Recognition of a resolvase catalytic domain by a minibinder

A tryptophan, with its broad indole ring and hydrogen-bonding NH, is the most distinctive residue of this site on the catalytic domain of a bacterial resolvase/invertase-type recombinase. A 92-residue minibinder faces the site mainly with two helices.

Target sequence: MNIGYARVSTSGQDLELQRQLLTQSGCARIFEEKISGAKMERPELMRLLDHLRPGDVVVVSRLDRLARSTIDLLSIAEQLNRLGAGLQSLSEPWLSFSEDDRTI

Starting binder: QKYLSLKDLASAVVEKDGDGTVTFEFLDKNGDVLVIYDANTGKAEANDSVPDFKAKVERIFDAIFELNKGEPLSEKELEKLARLIIRLLRKQ

Computed backbone of the complex, before any changes:
Amino acid sequence: MNIGYARVSTSGQDLELQRQLLTQSGCARIFEEKISGAKMERPELMRLLDHLRPGDVVVVSRLDRLARSTIDLLSIAEQLNRLGAGLQSLSEPWLSFSEDDRTI
Amino acid sequence: QKYLSLKDLASAVVEKDGDGTVTFEFLDKNGDVLVIYDANTGKAEANDSVPDFKAKVERIFDAIFELNKGEPLSEKELEKLARLIIRLLRKQ
Repeated sequence: MNIGYARVSTSGQDLELQRQLLTQSGCARIFEEKISGAKMERPELMRLLDHLRPGDVVVVSRLDRLARSTIDLLSIAEQLNRLGAGLQSLSEPWLSFSEDDRTI
Repeated sequence: QKYLSLKDLASAVVEKDGDGTVTFEFLDKNGDVLVIYDANTGKAEANDSVPDFKAKVERIFDAIFELNKGEPLSEKELEKLARLIIRLLRKQ
């Protein structure tokens, strides 16, 4: 299942555009946050990760919506790996991975 | 000649020398080096059997390092990065 994540600091218009792109990519559910990128806590992202099942793919419009730093990306990627979940970035297609068809 | 593919990537070795130079060596299942990436220059060298790895590796590292301009990574973080790079390359 494709599960979308969208994030903006204050603008609702950019969030609407992200929502539209994620819906068009086939996301069945979209988690949204309006939160400063400087804040470390992202409760909707944490809620998304708590709902993941093996084989799910987290979809974002750009990588910087998901991760604010390389270290942050590494932490998220390792958690996705433990959950058997994939990642897809719509703007950076080469930054995508998924669990292969076989068990780990 | 192309006898190897991105699926042959098996492991990585990360080296950090005394002057802060960081190098990633990506290996096949036999331990042979397929591509070397120099984090200081942003350039890769690929084995002649996989010449397309150079551009792929450079593009992925560039995008990831765009997130973290100038912050050094610990040895543990560099190992996590190497594992992520292998997963990304295998999906190419």

Every structure and outcome here is computed, not measured. Each trial makes replacements in the incumbent, the best binder so far, and is judged against it.

The first trial, L88I, changes a second-helix leucine that touches the target's Leu95, Ser96 and Phe97. In summary, the prediction is a neutral change, and leucine stays. Isoleucine keeps Leu95 and Phe97 but not Ser96, which suggests some tolerance of nonpolar shape here.

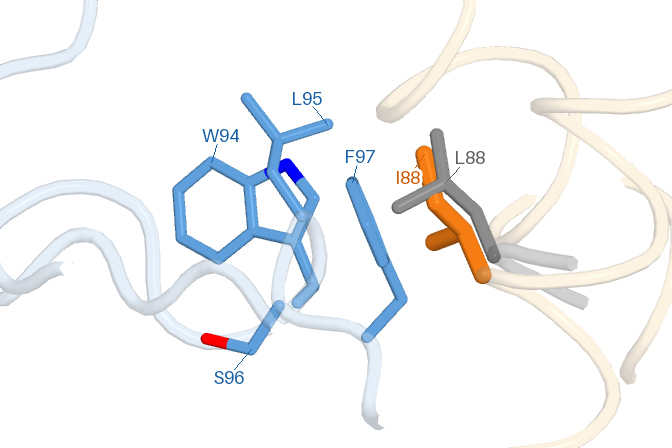
L88I beside target Trp94, Leu95, Ser96 and Phe97, with the old side chain gray, the new one orange and target residues blue. These views use one predicted model apiece and draw its polar contacts as dashes; some don't hold up in repeat predictions, and the text doesn't count them.

L81A shortens a second-helix leucine resting against the target's Leu74. It is predicted to be unfavorable for binding. Alanine still reaches Leu74, but its methyl group probably buries less of that nonpolar surface.

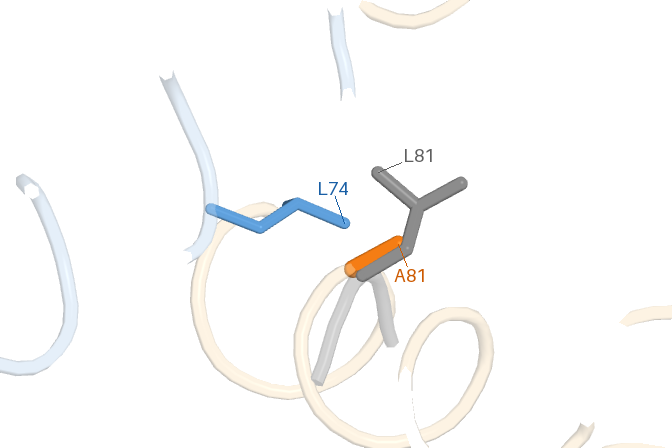
L81A near target Leu74.

L84I alters the leucine one turn along, which meets the target's Leu73, Ala77 and Phe97. Carrying it, the binder is predicted to interact far more weakly than the incumbent. No reliable bound arrangement emerges. Branching next to the backbone may fit this hydrophobic patch poorly, and it also suits a helix less well.

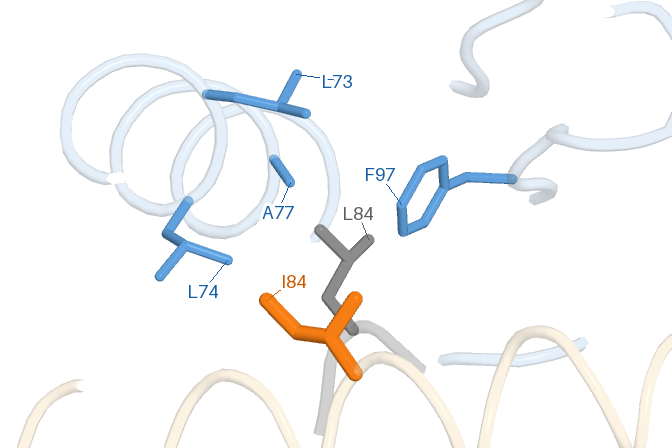
L84I with target Leu73, Leu74, Ala77 and Phe97.

E77D shortens a second-helix glutamate lying against the target's Ile71. The binder bearing it outperforms the incumbent in prediction and takes its place. Aspartate only grazes the target's Ile71 and Leu74, while binder Arg87 gains a hydrogen bond to the backbone of target Ala77 and binder Lys91 reaches target Asp101. The benefit may be indirect.

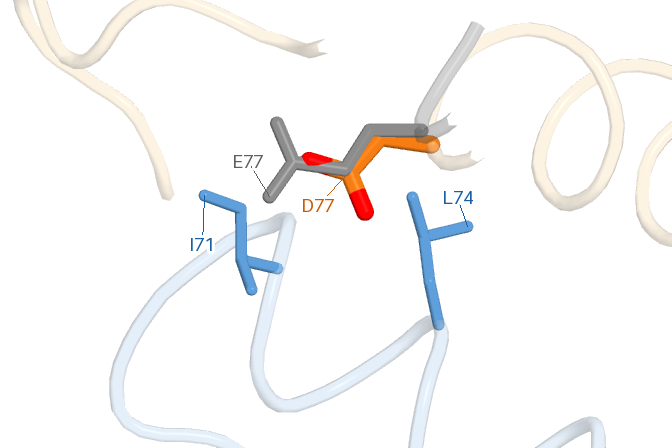
E77D near target Ile71 and Leu74.

R87G removes that arginine, which also touches the target's Asn81 and Phe97. Were the binder to take it on, the expected result would be a large loss of binding. The complex cannot be modelled with confidence. Glycine leaves nothing to cover Phe97 and probably loosens the helix.

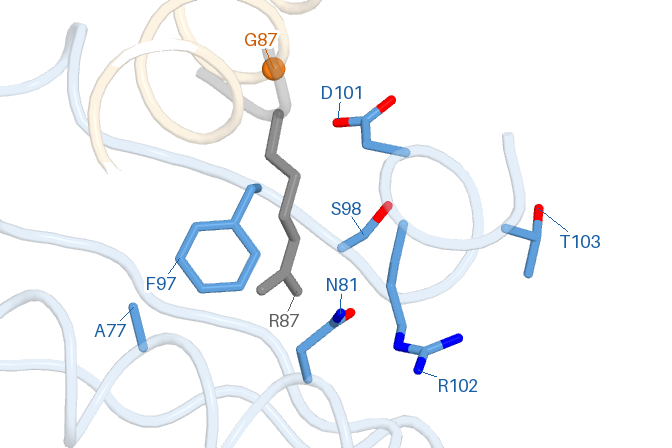
R87G with target Ala77, Asn81, Phe97 and Asp101.

K91N replaces a lysine near the end of the second helix, in contact with the target's Ser96, Phe97 and Asp101. It likely gives a better binder, by prediction, and is carried forward. Asparagine gives up Asp101, keeps the other contacts and hydrogen-bonds to the Ser96 backbone. A short amide appears well matched to this exposed loop.

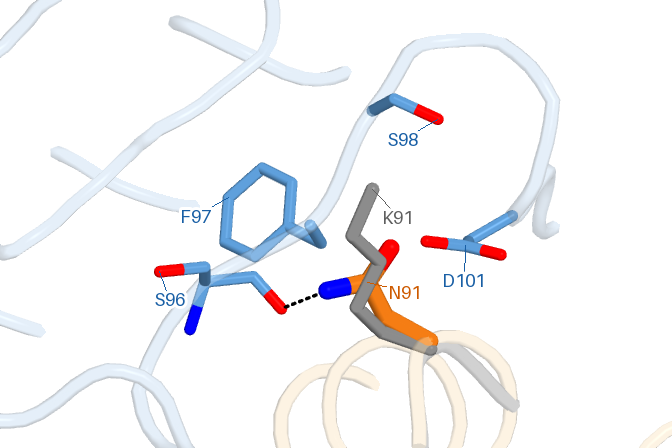
K91N with target Ser96, Phe97, Ser98 and Asp101.

R90N changes the neighboring arginine, which touches the target's Asp101. The computed verdict is a neutral change, and arginine remains. Asparagine makes no lasting contact with the target, so the original one seems to contribute little.

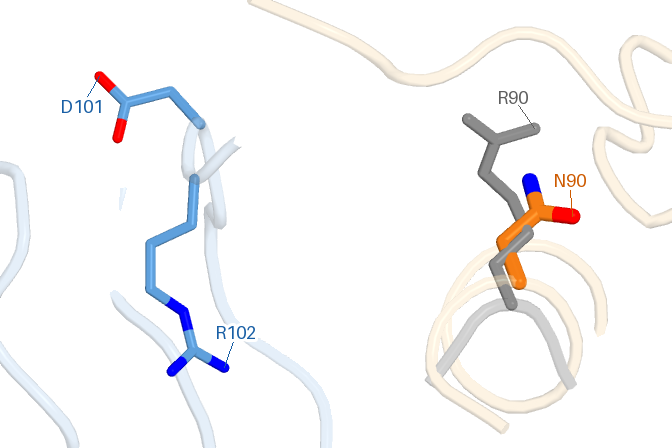
R90N near target Asp101 and Arg102.

N68F replaces a first-helix asparagine that lies against the target's Thr70 and shares a backbone hydrogen bond with it. The replacement is modelled as unfavorable for binding. The ring spreads over the target's Asp64, Ala67, Arg68, Ser69, Thr70 and Leu73, but binder Ile64 loses its backbone hydrogen bond to Thr70, and binder Leu67 leaves Ser69 and Leu73. The ring may gain its footing at its neighbors' expense.

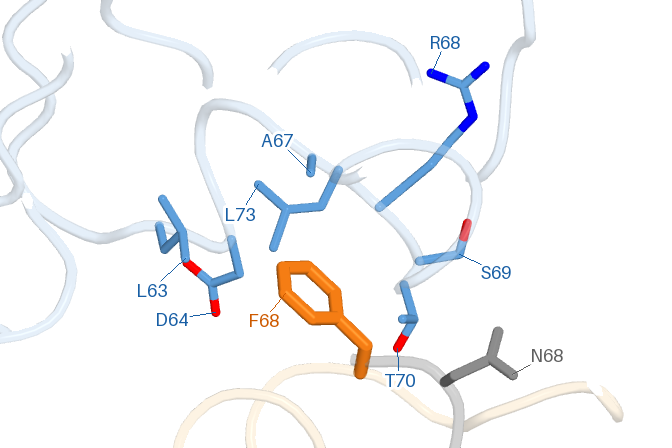
N68F with target Asp64, Ala67, Arg68, Ser69, Thr70 and Leu73.

The next trial combines K7P, R87Q and L88K. The binder's loop residue Lys7 forms a salt bridge with target Asp101, its Arg87 engages target Asn81, Ala85 and Phe97, and its Leu88 touches target Leu95, Ser96 and Phe97. With all three, the predicted interaction is far weaker than the incumbent's. No dependable complex appears. A charge beside Leu95 and Phe97 is a plausible cause, but the replacements cannot be separated.

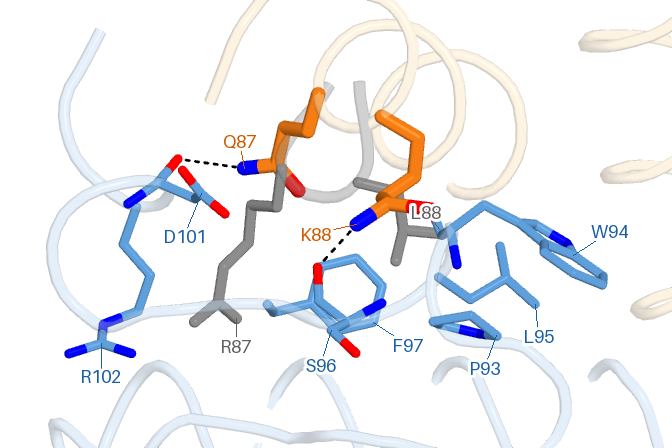
L88K and R87Q with target Trp94, Leu95, Phe97 and Asp101.

R59K, N68F and K80R come together. In the binder's first helix, Arg59 touches target Trp94 and Asn68 meets target Thr70; in its second, Lys80 touches target Leu74 and Glu78. This binder is predicted to outperform the incumbent and succeeds it. Lys59 stays on Trp94, and Phe68 covers the target's Asp64 and Ala67 through Thr70. Arg80 keeps Leu74, hydrogen-bonds to target Ser75 and forms a salt bridge with Glu78, while binder Arg90 forms one with target Asp101. Since N68F alone was a predicted setback, its companions presumably matter, though neither is isolated.

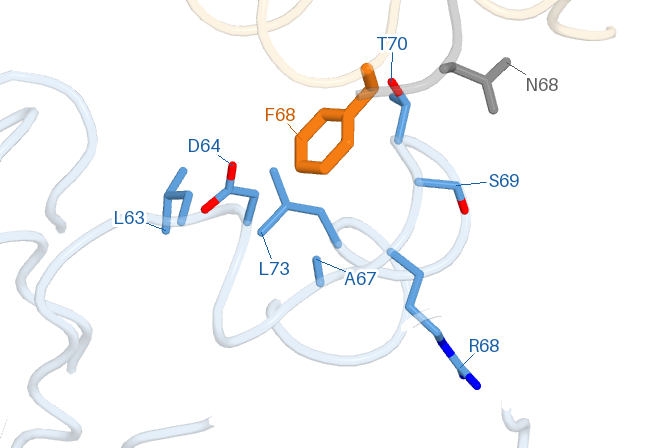
N68F with target Asp64, Ala67, Arg68, Ser69 and Thr70.

N91W replaces the asparagine that now hydrogen-bonds to the backbone of the target's Ser96 and Ser98 and touches Phe97. Adopting it would bring a predicted loss of binding. Tryptophan lies along all three without those hydrogen bonds, and the salt bridge from binder Arg90 disappears. Bulk seems a poor substitute for polar pairing here.

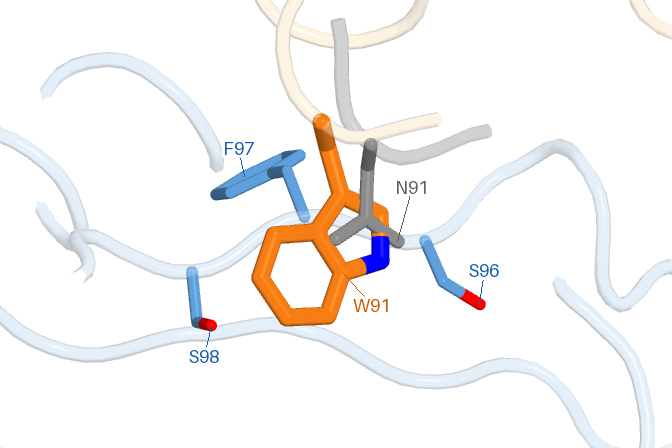
N91W with target Ser96, Phe97 and Ser98.

L84V shortens the leucine now touching the target's Leu73, Leu74 and Phe97. The models suggest a poorer binder than the incumbent. Valine meets target Leu74 and Ala77 but falls short of Leu73 and Phe97. Like isoleucine, it branches next to the backbone, so leucine's shape probably matters as well as its size.

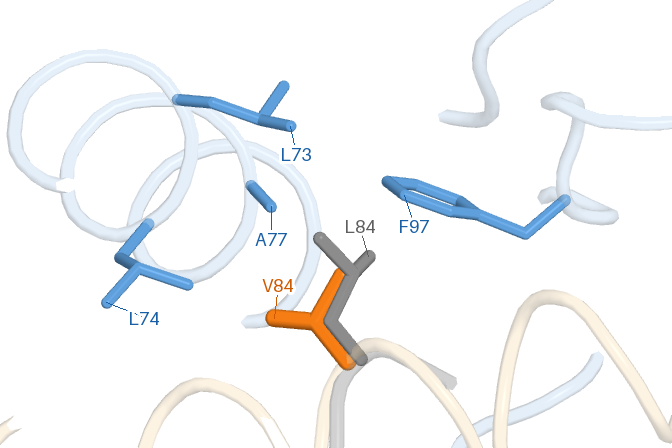
L84V with target Leu73, Leu74, Ala77 and Phe97.

F68M exchanges the ring covering the target's Asp64 and Ala67 through Thr70. In sum, it is a predicted setback. Methionine reaches target Leu63 but abandons Asp64 and Arg68, and binder Leu88 loses target Phe97. A flexible chain may cover this loop less well than a flat ring.

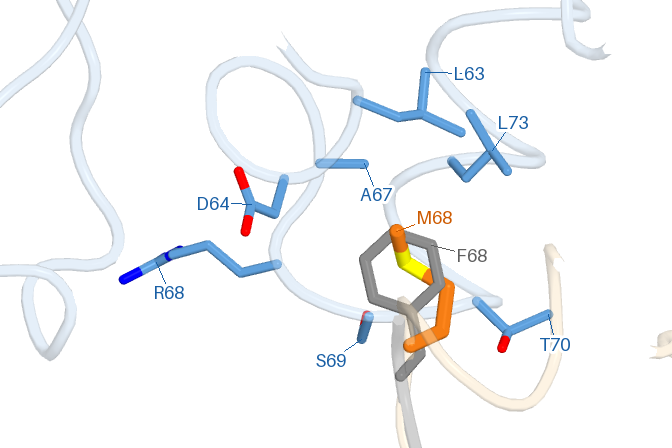
F68M with target Leu63, Asp64, Ala67, Arg68, Ser69 and Thr70.

A63S adds a hydroxyl to a first-helix alanine touching the target's Trp94 and Leu95. It is computed to be favorable for binding and joins the incumbent. Serine keeps both contacts and hydrogen-bonds to Trp94, although binder Gln92 loses its bond to that residue's backbone. The small hydroxyl probably supplies a polar partner without crowding the ring.

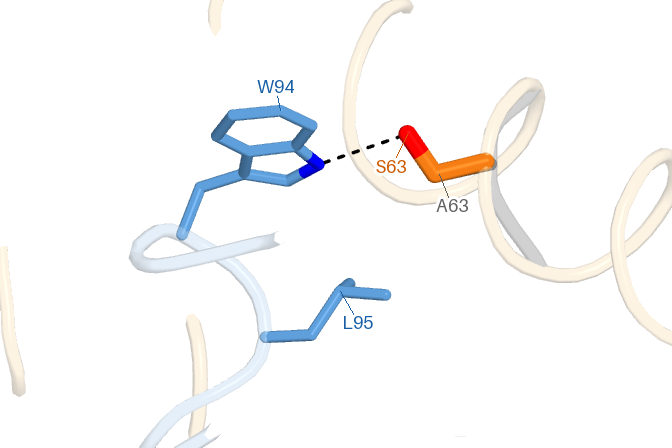
A63S with target Trp94 and Leu95.

Q92M changes the binder's last residue, which only brushes the target's Trp94. Carrying it, the binder forms a predicted interaction that about matches the incumbent's, so glutamine stays. Methionine settles against Trp94, but a contact from a presumably mobile chain end may be worth little.

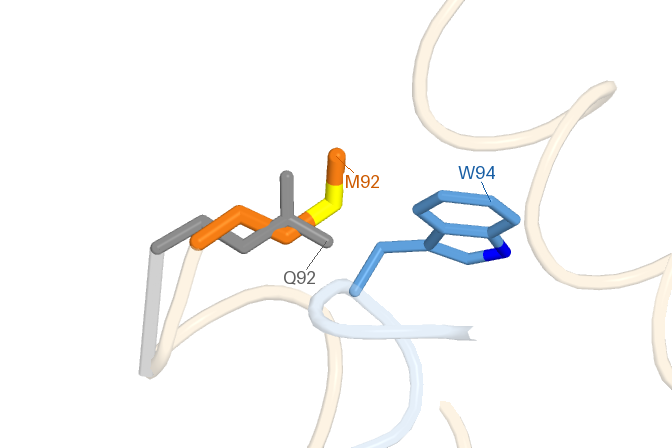
Q92M near target Trp94.

F65P and I85V alter one residue in each helix, neither in regular contact with the target. The binder bearing them underperforms the incumbent in prediction. The new residues also stay clear of the target, yet binder Ile64 loses target Leu95 and binder Phe68 loses target Asp64, while binder Arg83 and Arg87 gain contacts. Proline may distort the first helix, though valine could share the blame.

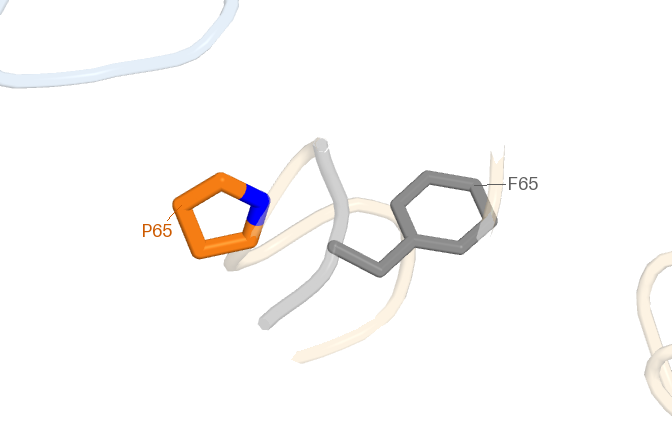
F65P, with no target residue near enough to be drawn.

R87L and L88M change adjacent residues. Binder Arg87 bonds to the backbone of target Ala77 and touches target Asn81 and Phe97, while binder Leu88 meets target Leu95, Ser96 and Phe97. Together they would bring a predicted improvement in binding, and both are kept. Leu87 lies against the target's Phe97 and Ile104, Met88 holds Leu95, and binder Leu84 regains Ala77. The pair probably improves hydrophobic packing, and arginine's hydrogen bond appears dispensable in this setting.

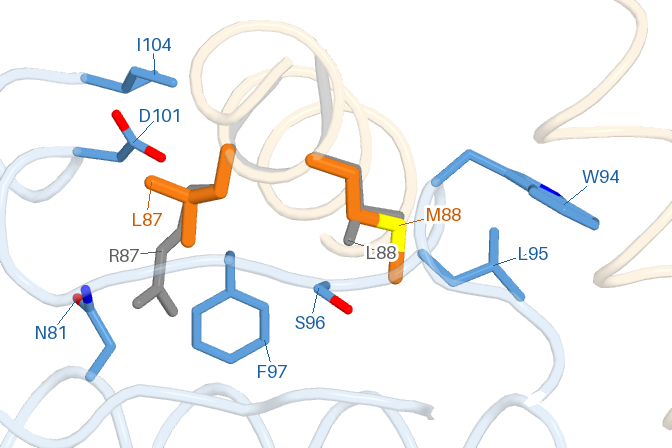
R87L and L88M with target Asn81, Leu95, Phe97 and Ile104.

E71T accompanies R80W. The binder's loop residue Glu71 hydrogen-bonds to the backbone of target Thr70 and Ile71, and its Arg80 engages target Leu74, Ser75 and Glu78. The prediction is a far poorer binder than the incumbent. Thr71 merely touches Ile71. Trp80 bonds to the Leu74 backbone and touches target Leu74, Glu78 and Ile104, but the salt bridge and the bond to Ser75 are gone. Lost polar pairing at either position or both probably explains the decline.

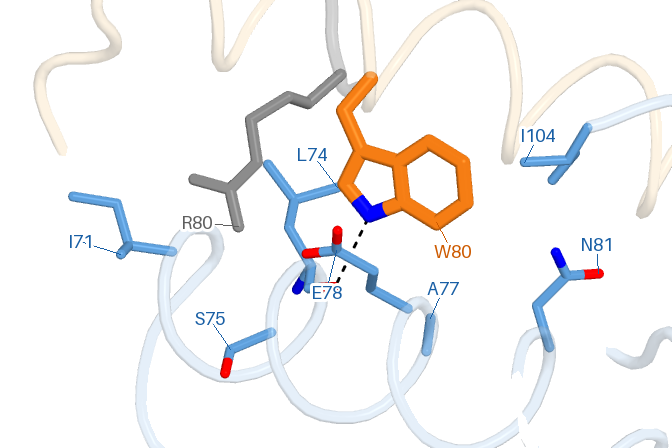
R80W with target Leu74, Ser75, Glu78 and Ile104.

The best design overall carries R59K, A63S, N68F, E77D, K80R, R87L, L88M and K91N. Its interface is modelled with confidence, and its predicted binding is far better than that of the starting binder.

Final binder: QKYLSLKDLASAVVEKDGDGTVTFEFLDKNGDVLVIYDANTGKAEANDSVPDFKAKVEKIFDSIFELFKGEPLSEKDLERLARLIILMLRNQ

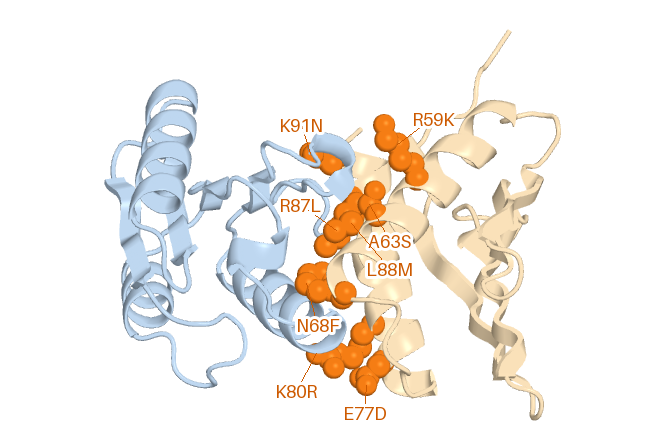
The final complex, with the target pale blue, the binder pale orange and side chains that differ from the start as orange spheres.

The predictions favor a hydrophobic center on the binder's second helix: leucine at 81 against target Leu74, leucine at 84 against target Leu73, Leu74, Ala77 and Phe97, and, tested as a pair, leucine at 87 and methionine at 88 against target Phe97, Ile104 and Leu95. Around it they favor well-placed polar groups: serine at 63 for target Trp94, asparagine at 91 for the target's Ser96 backbone and, on evidence from combined replacements, arginine at 80 for target Glu78 and glutamate at 71 for the target's Thr70 and Ile71 backbone. Aspartate is preferred to glutamate at 77, and phenylalanine suits 68 when accompanied by Lys59 and Arg80. Binder positions 90 and 92 appear tolerant. The predictions discourage alanine at 81, isoleucine or valine at 84, glycine at 87 and tryptophan at 91, and, less certainly, lysine at 88 and proline within the first helix.